A binder for this site on SkfH, a thioredoxin-like protein from Bacillus subtilis, faces mixed chemistry. Nonpolar side chains lie along a helix among acidic residues, next to a partly polar loop, so the binder must cover hydrophobic surface without leaving buried polar groups unpaired. All structures and binding outcomes here are computed, not measured.

Target sequence: MKDEQMLTEWPSHLPWLNQSQNDFTFPSDTYLLLYFWSMSCPNCHQLTDKVLQDIKDMNVKVIGVHVPYIEEEKSMEVVLTYALDRGLAIPIVLDQNYEIVTTCHVQGIPSFCLLSQYGQIITKTMGDVGWDKMLKKIAGL

Starting nanobody (VHH) sequence: QLQLVESGGGLVQAGGSMRLSCAASRNTDFFIMGWHRQAPGKQRELVAKIRDTTTHYADSVKGRFTISRDNTKNTVYLQMNSLKVEDTAVYYCAAISFRELNLYWGQGTQVTVSS

Folding the sequences together gives this model.
């Protein structure tokens, strides 16, 4: 029998940008879309714009989950400078120890994980094709 | 918390000038302060940033825009000269503190450059 995969609380020691874990408690008032990305991902800039445009009128909130590709990407100076330089204004949690990635069983970047209002993992998709599939799922909620 | 409030935006003809101000709610001496802009349907992009006296500019505005700060007023300015229609955007003030490990944004001010 397969155990239900859930993210019912955020790891308490992870840094956040733009908003905090206190703004995203469970139960949530919306579905949550976890967007797993890395500063080493060359297409994430344009993909982020597409994601935000595609879901702007939908009852879902986006949280960026930054997954460091190398140890240097864990530096708060590097992360804050990157976020400033790229104008990243969405909520971002820094998954410095791969805890959220592990809980959601994410296997590649970019990836998308849709959470119910109670933190239950509804579906996961990966890549640009994965965004199209996720958007259809969100539209059917 | 830090609050940033932009002012000075509006309508200007191409070739014109405009100065934006960003008032901070407290001392920002150890912050990197920046200006960003976002045109409709585009991601927010860095325009200029300043750390102490060291400045950096996006290539698209270099030589036309100047960032400066007045630490006695907790205010950062963006002087925009030789404005072009493609400079039309909402302009946001931003700040990072490595001591507080946080990134702050203002609410933005609209700049519209007409031909």
């Amino acid at each position: 029998m397969k155990d239900e995969q859930m993210l019912t609380e955020w790891p308490s020691h992870l840094p956040w940008l733009n908003q905090s874990q206190n703004d995203f408690t469970f139960p949530s008032d919306t579905y949550l879309l976890l967007y797993f990305w890395s500063m080493s991902c060359p297409n994430c800039h344009q993909l982020t714009d597409k994601v935000l445009q595609d879901i702007k009128d939908m009852n879902v909130k986006v949280i960026g989950v930054h997954v460091p590709y190398i140890e240097e990407e864990k530096s708060m100076e590097v992360v804050l400078t990157y976020a400033l330089d790229r104008g990243l204004a969405i909520p971002i949690v820094l998954d410095q120890n791969y805890e959220i990635v592990t809980t959601c069983h994410v296997q590649g970047i970019p990836s998308f994980c849709l959470l119910s209002q109670y933190g239950q993992i509804i579906t996961k998709t990966m890549g640009d094709v994965g965004w199209d599939k996720m958007l259809k799922k969100i539209a059917g909620l | 918390q830090l609050q940033l409030v932009e002012s000075g935006g509006g309508l200007v003809q191409a070739g014109g000038s405009m100065r934006l101000s960003c008032a901070a709610s407290r001392n920002t001496d150890f912050f990197i302060m920046g200006w960003h802009r976002q045109a409709p349907g585009k991601q927010r992009e860095l325009v200029a940033k300043i750390r102490d006296t060291t400045t950096h500019y996006a290539d698209s505005v270099k030589g036309r825009f100047t960032i400066s700060r007045d630490n006695t007023k907790n205010t950062v300015y963006l002087q925009m000269n030789s404005l072009k229609v493609e400079d039309t955007a909402v302009y946001y003030c931003a700040a990072i503190s490595f001591r507080e490990l946080n990134l702050y944004w203002g609410q933005g001010t609209q700049v519209t450059v007409s031909s």

Numbering is sequential along each chain, not by an antibody scheme. Initially, the binder's CDR3 loop lies against the target helix spanning Met76 to Asp85. Mutations are always in the binder, and each variant is built on and compared with the baseline, the best design so far.

## Variant 1

His56→Asp/Ile96→Leu changes a CDR2 residue with no stable target contact and a CDR3 residue resting on target Leu80 and Leu84. Relative to the baseline, the pair is predicted to disfavor complex formation. Leu96 keeps both partners, but contacts shift elsewhere: binder Phe31 and Ile32 reach the helix, while binder Trp105 loses its hydrogen bond to target Asn18. Neither mutation can be blamed individually.

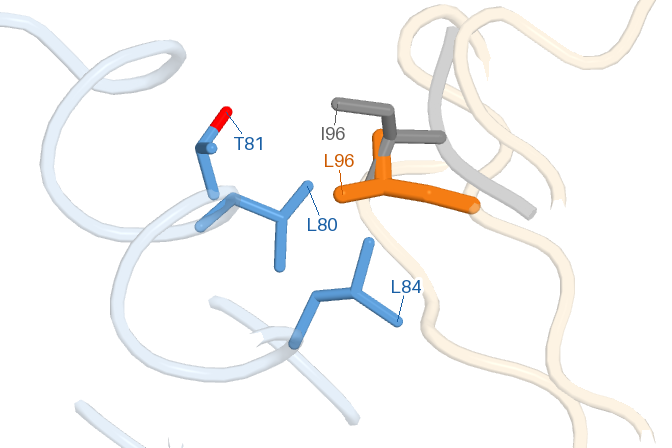
Ile96→Leu is shown near target Leu80, Thr81 and Leu84, with the old side chain gray, the new one orange and target residues blue. In every panel, a dashed line is a polar contact in that particular model; the text follows the consensus of the predictions, so the two can differ.

## Variant 2

Leu101→Gln puts an amide where a CDR3 leucine touches target Met76. The predicted interaction probably suffers. Gln101 still meets Met76, so the contacts offer no clear explanation.

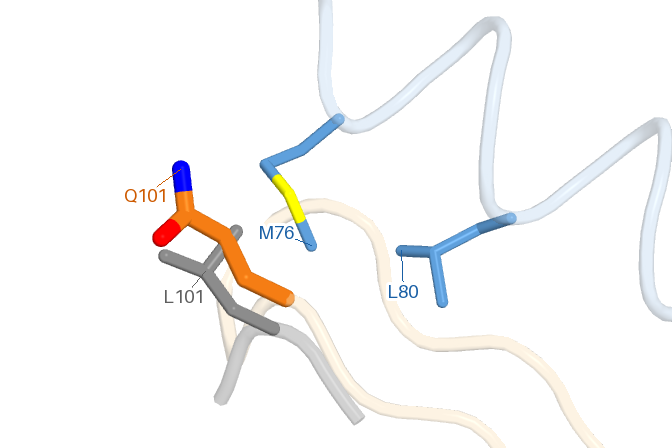
Leu101→Gln is shown with target Met76 and Leu80.

## Variant 3

Leu103→Ile moves the branch point of a CDR3 side chain lying against target Ala83. The variant underperforms the baseline by a wide computed margin. No reliable binding pose emerges; branching nearer the backbone may fit poorly in this version of the loop.

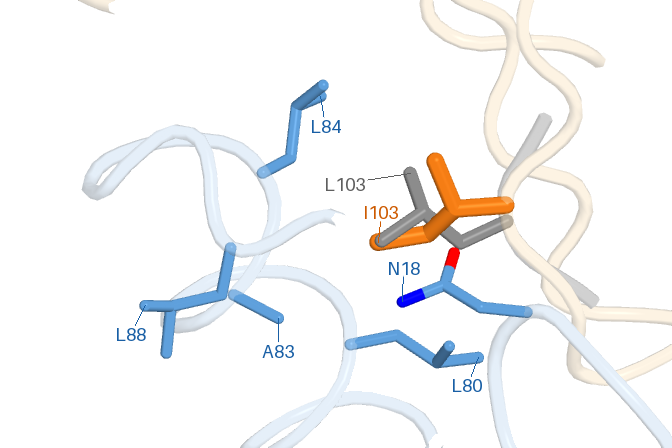
Leu103→Ile is shown near target Leu80, Ala83 and Leu84.

## Variant 4

His56→Tyr/Asn102→Trp enlarges a residue lacking consistent target contact and a CDR3 residue that grazes target Leu80. With these mutations, the modelled association deteriorates sharply. The complex is too uncertain to trace the loss to either change.

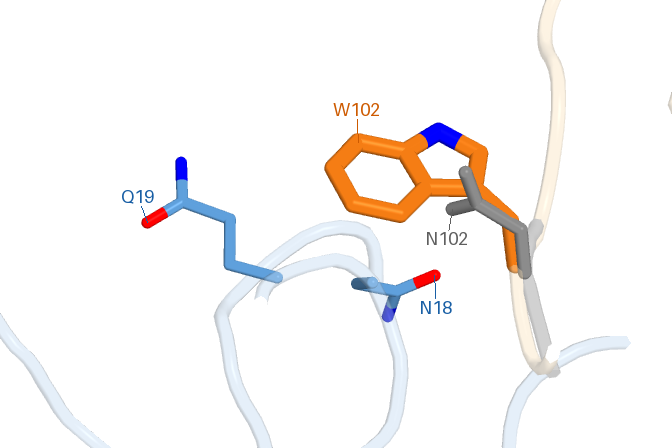
Asn102→Trp is shown near target Asn18 and Gln19, with the old binder overlaid on the new pose.

## Variant 5

Ala94→Val adds bulk at the base of CDR3, where alanine just reaches target Leu84. This form is predicted to perform far worse than the baseline. Its placement is unresolved, and one possibility is that the position has little spare room.

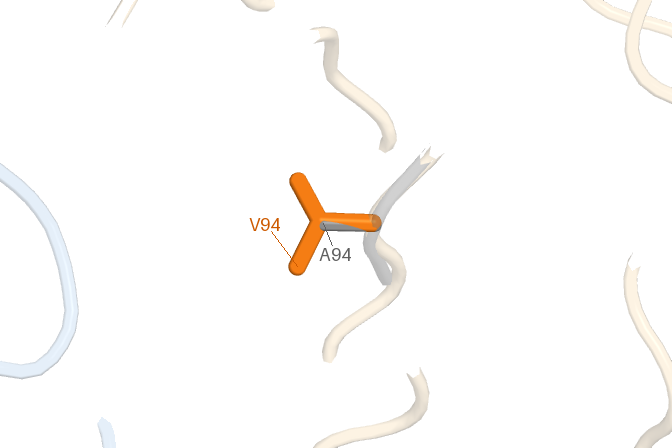
Ala94→Val is shown with the old binder overlaid on the new pose and no target residue close enough to draw.

## Variant 6

Ile96→Phe/Phe98→Val/Leu101→Tyr/Leu103→Val reshapes the CDR3 face covering target Met76, Glu77, Leu80, Ala83 and Leu84. The set is predicted to strongly disfavor complex formation. No dependable pose results although the face remains largely hydrophobic, suggesting that shape matters too.

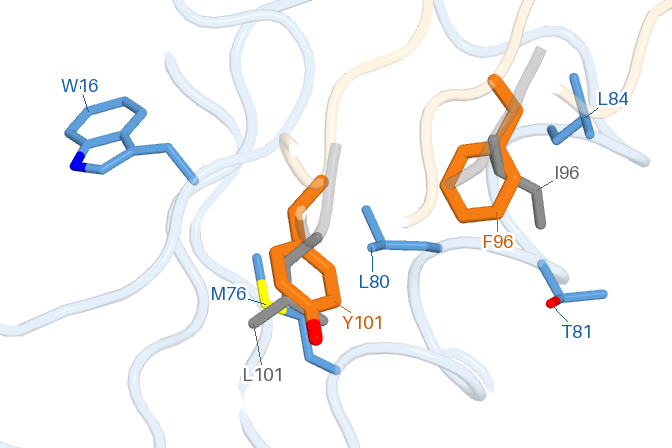
Leu101→Tyr and Ile96→Phe are shown near target Trp16, Met76, Leu80 and Leu84.

## Variant 7

Asp29→Ala/Asp52→Arg/Leu101→Gln/Leu103→Ile replaces CDR1 and CDR2 aspartates without stable target contacts, and the leucines touching target Met76 and Ala83. The computed interaction suffers severely, leaving no trustworthy pose. Leu103→Ile was damaging alone on this baseline and may suffice to explain the loss.

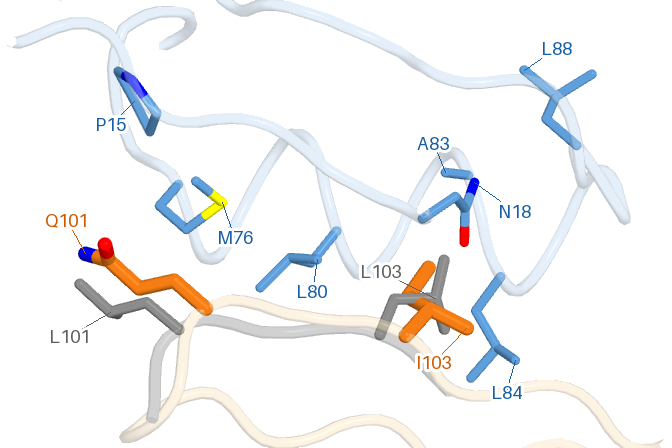
Leu103→Ile and Leu101→Gln are shown near target Asn18, Met76, Leu80 and Ala83.

## Variant 8

Ile96→Leu/Asn102→Trp alters the residue against target Leu80 and Leu84 and the one skimming Leu80. The pair outperforms the baseline in the predictions and is carried forward.

Leu96 retains the helix contacts, while Trp102 lies against target Asn18 and Gln19. The backbones of binder Leu101 and Leu103 now hydrogen-bond to Asn18, which loses its bond to binder Trp105. Closer pairing of CDR3 with this target loop plausibly supplies the gain. Each mutation appeared earlier in a poorer variant alongside a His56 change, so either they work together or those His56 changes were costly.

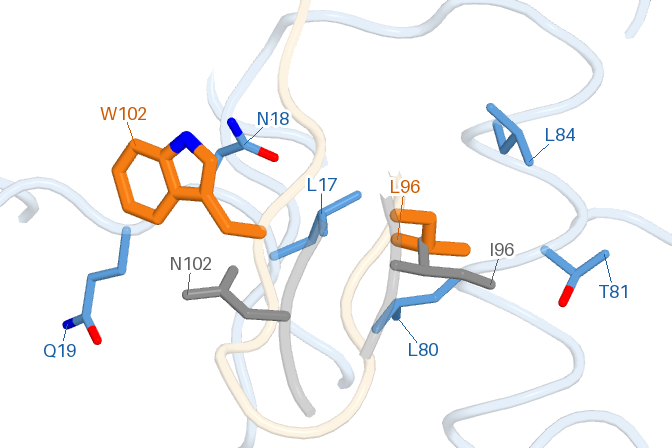
Ile96→Leu/Asn102→Trp is shown near target Asn18, Gln19, Leu80 and Leu84.

## Variant 9

Ala94→Leu/Leu96→Lys/Leu101→Phe/Trp102→Asp changes residues that together touch target Asn18, Gln19, Met76, Leu80 and Leu84. The modelled association deteriorates greatly, and no convincing pose remains. Crowding at position 94 or a charge facing the target leucines could be responsible, but neither is isolated.

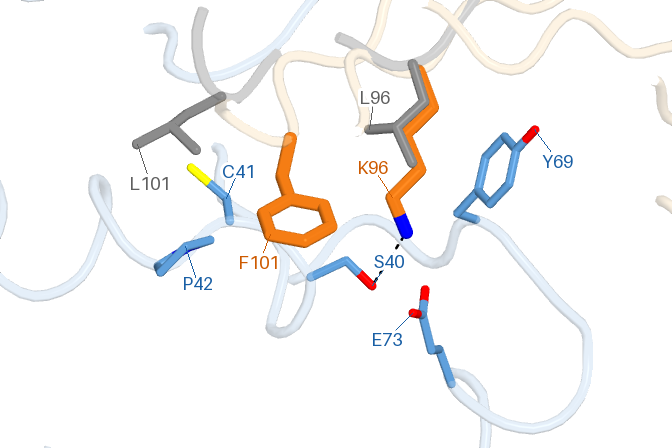
Leu101→Phe and Leu96→Lys are shown near target Ser40, Cys41, Pro42, Tyr69 and Glu73, with the old binder overlaid on the new pose.

## Variant 10

Ile32→Val/Phe98→Tyr/Trp102→Phe/Leu103→Val makes conservative changes in CDR1 and CDR3. Ile32 and Leu103 touch target Leu84, Phe98 touches target Glu77 and Leu80, and Trp102 touches target Asn18 and Gln19. This form is predicted to perform on a par with the baseline, which is retained. Most packing persists, and Tyr98 trades Leu80 for a hydrogen bond to target Thr81, while binder Arg51 loses a salt bridge to Glu77. Gains and losses may cancel.

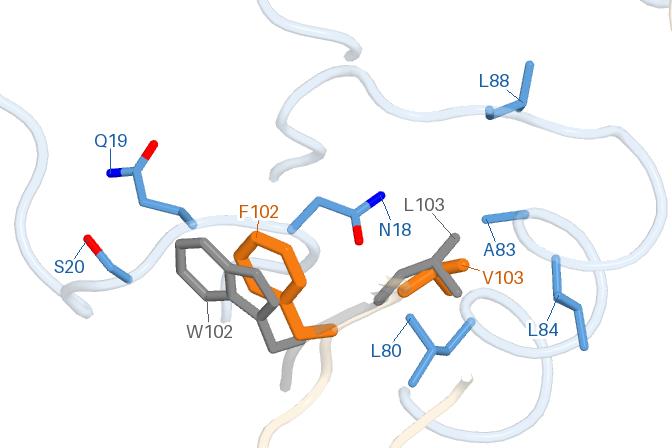
Leu103→Val and Trp102→Phe are shown near target Asn18, Gln19, Leu80 and Leu84.

## Variant 11

Thr28→Ile/Phe30→Asp/Phe98→Leu/Arg99→Glu spans CDR1 and CDR3, with only Phe98 consistently touching the target, at Glu77 and Leu80. The set is predicted to disfavor complex formation. Leu98 keeps the same partners, so contacts do not explain the decline. Added negative charge may be unfavorable near an acidic helix.

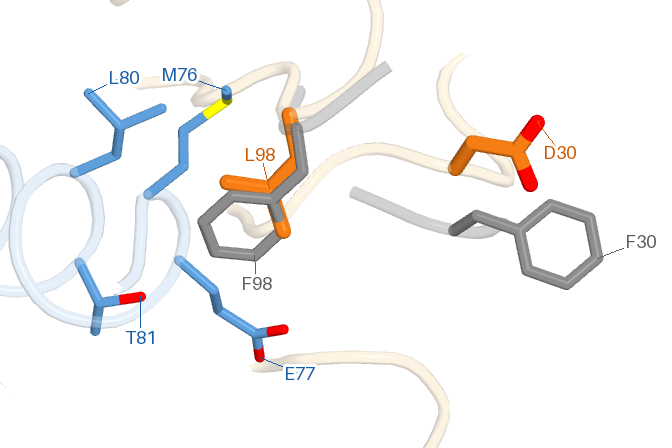
Phe98→Leu and Phe30→Asp are shown with target Met76, Glu77, Leu80 and Thr81.

## Variant 12

Thr28→Ile/Leu101→Gln changes a CDR1 residue with no lasting target contact and the leucine that touches target Met76 and pairs backbones with target Asn18. The predicted interaction suffers heavily. Without a credible pose, the structure cannot show which mutation matters.

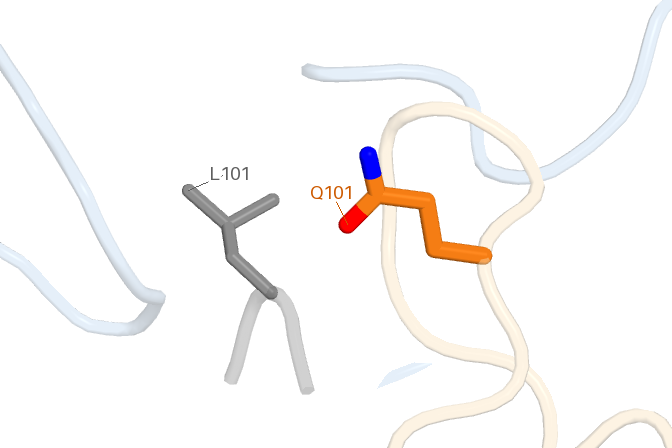
Leu101→Gln is shown with the old binder overlaid on the new pose and no target residue within drawing range.

## Variant 13

Leu101→Gln alone replaces the same leucine, beside target Met76 and Asn18. Its computed standing falls far below the baseline, again without a reliable pose. This mutation is therefore sufficient for a loss like that of variant 12, perhaps because this form of CDR3 relies on nonpolar packing against Met76.

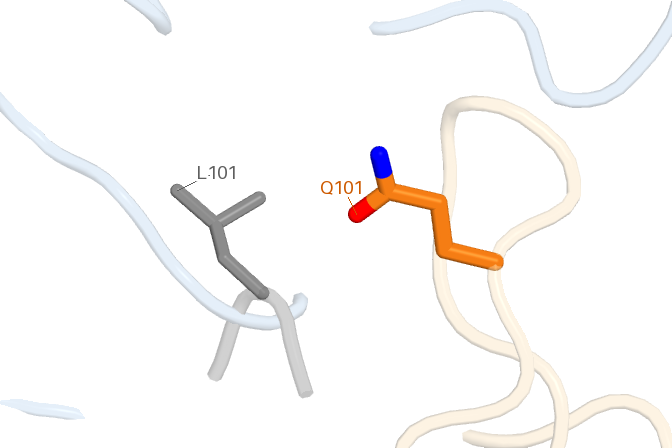
The single Leu101→Gln mutation is shown with the old binder overlaid on the new pose and no target residue near enough to draw.

## Variant 14

Trp102→Asn/Leu103→Ile removes the ring against target Asn18 and Gln19 and reshapes the side chain on target Leu84. The modelled association improves slightly, and this variant becomes the baseline.

Asn102 makes only glancing contact, but Ile103 covers target Leu80, Ala83 and Leu84 while keeping the backbone hydrogen bond to Asn18. Broader packing may offset the missing ring. This sequence differs from variant 3 only in having Leu96 rather than Ile96, so tolerance of Ile103 appears to depend on position 96.

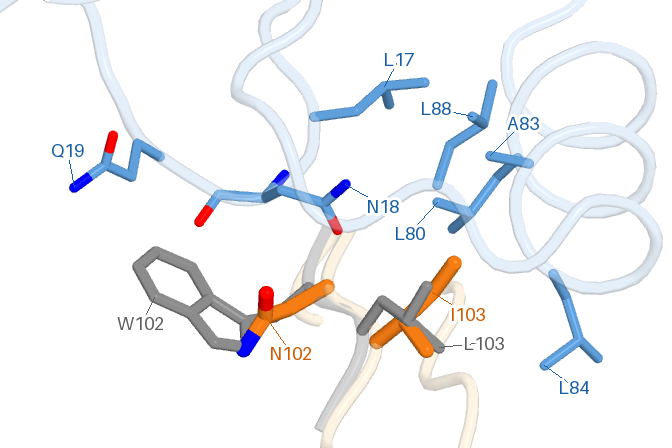
Trp102→Asn/Leu103→Ile is shown near target Asn18, Gln19, Leu80, Ala83 and Leu84.

## Variant 15

Leu96→Ile/Leu101→His changes one leucine on target Leu80 and Leu84 and another on target Leu17 and Met76. This form is predicted to perform far worse than the baseline and cannot be placed with confidence. It recreates the Ile96 and Ile103 pairing of variant 3, a possible cause, though histidine may also contribute.

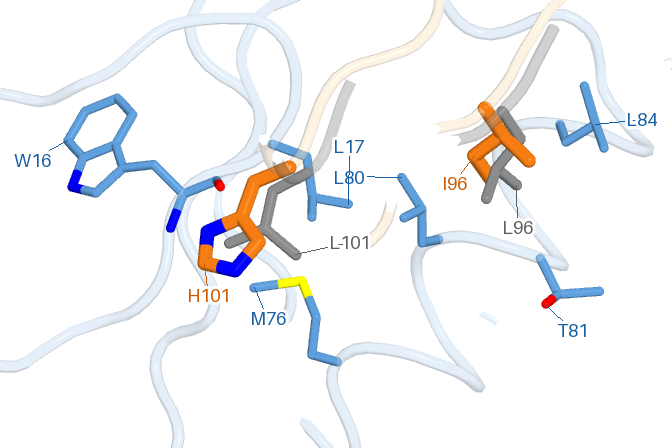
Leu96→Ile/Leu101→His is shown near target Leu17, Met76, Leu80 and Leu84.

## Variant 16

Phe30→Asn/Met33→Val/Leu96→Ala/Leu101→Gln alters CDR1 residues lacking stable target contacts, along with the leucines covering target Leu80, Leu84, Leu17 and Met76. The set is predicted to favor complex formation and becomes the baseline.

Ala96 still reaches Leu80 and Leu84. Gln101 keeps the Met76 contact and the backbone pairing with target Asn18, and adds a hydrogen bond to the backbone of target Trp16. A smaller residue at 96 may let the loop settle where the previously unfavorable amide finds a partner, although the CDR1 mutations could also be responsible.

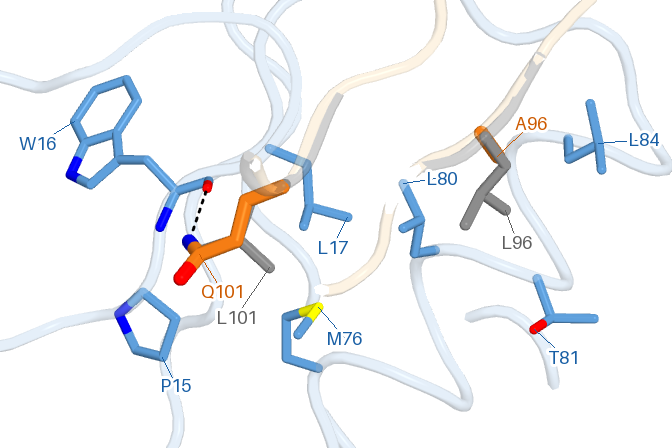
Leu101→Gln and Leu96→Ala are shown near target Trp16, Met76, Leu80 and Leu84.

## Variant 17

Asn102→Arg lengthens a side chain that only brushes target Asn18 and Leu80. The predicted interaction benefits slightly, and the mutation is kept. Arg102 rests against Asn18 without forming a salt bridge, so its longer reach may simply improve packing.

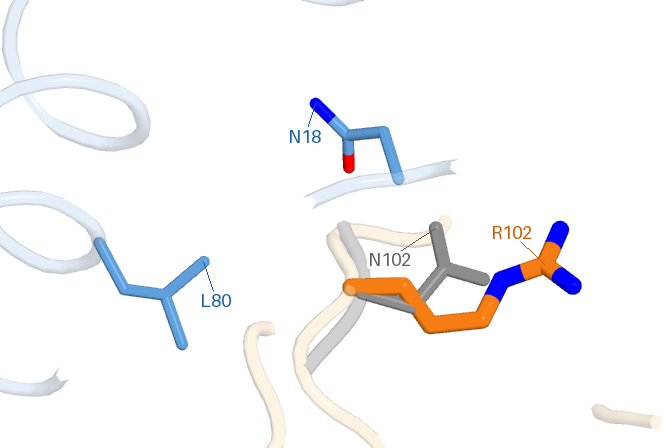
Asn102→Arg is shown with target Asn18 and Leu80.

## Variant 18

His56→Tyr/Ala96→Leu/Arg99→Glu/Gln101→Leu replaces the alanine on target Leu80 and Leu84, the glutamine bonded to target Trp16, and two residues without persistent target contacts. The set underperforms the baseline in the predictions. Leu101 touches target Leu17 and binder Arg51 gains a salt bridge to target Glu77, but the Trp16 hydrogen bond disappears. That loss may contribute, as may the changes at 56 and 99.

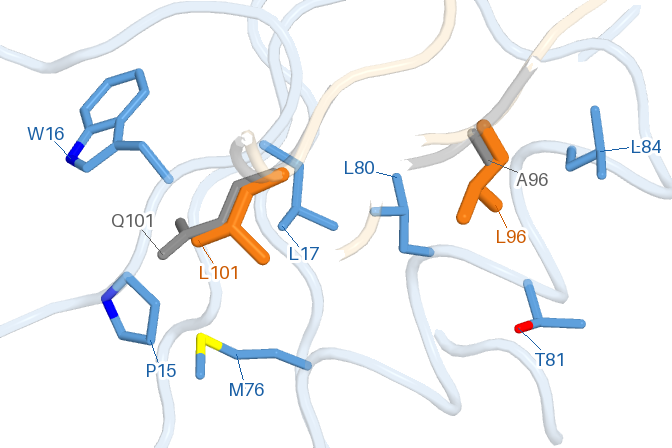
Gln101→Leu and Ala96→Leu are shown near target Trp16, Leu17, Met76, Leu80 and Leu84.

## Final design and target preferences

Variant 17 is the best overall, with a confidently modelled interface and a predicted standing far above the start. It carries Phe30→Asn/Met33→Val/Ile96→Ala/Leu101→Gln/Asn102→Arg/Leu103→Ile.

Final sequence: QLQLVESGGGLVQAGGSMRLSCAASRNTDNFIVGWHRQAPGKQRELVAKIRDTTTHYADSVKGRFTISRDNTKNTVYLQMNSLKVEDTAVYYCAAASFREQRIYWGQGTQVTVSS

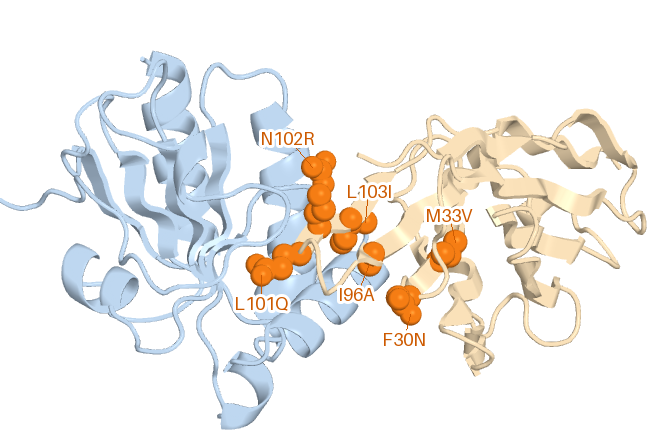
The final complex is shown with the target pale blue, the binder pale orange and side chains that differ from the start as orange spheres.

The predictions favor nonpolar cover over target Leu80, Ala83 and Leu84, supplied by a small residue at binder position 96, an aromatic ring at 98 and aliphatic side chains at 32 and 103. Alongside, binder His36 hydrogen-bonds to the backbone of target Leu84, and binder Lys49 forms a salt bridge with target Asp85. Framework Gln43, Leu46 and Trp105 add packing; none of these supporting residues was varied.

At the target loop, the predictions favor backbone hydrogen bonds from binder positions 101 and 103 to Asn18, with a long or aromatic side chain at 102. Glutamine suits position 101 where it can reach the backbone of target Trp16; otherwise leucine fares better.

The models argue against bulk at binder position 94 and against isoleucine at both 96 and 103. Added acidic residues, His56 replacements, and lysine or phenylalanine at 96 occur only in poorer variants, though always with other mutations. Because CDR3 preferences shift with the surrounding sequence, positions 96, 101 and 103 are best evaluated together.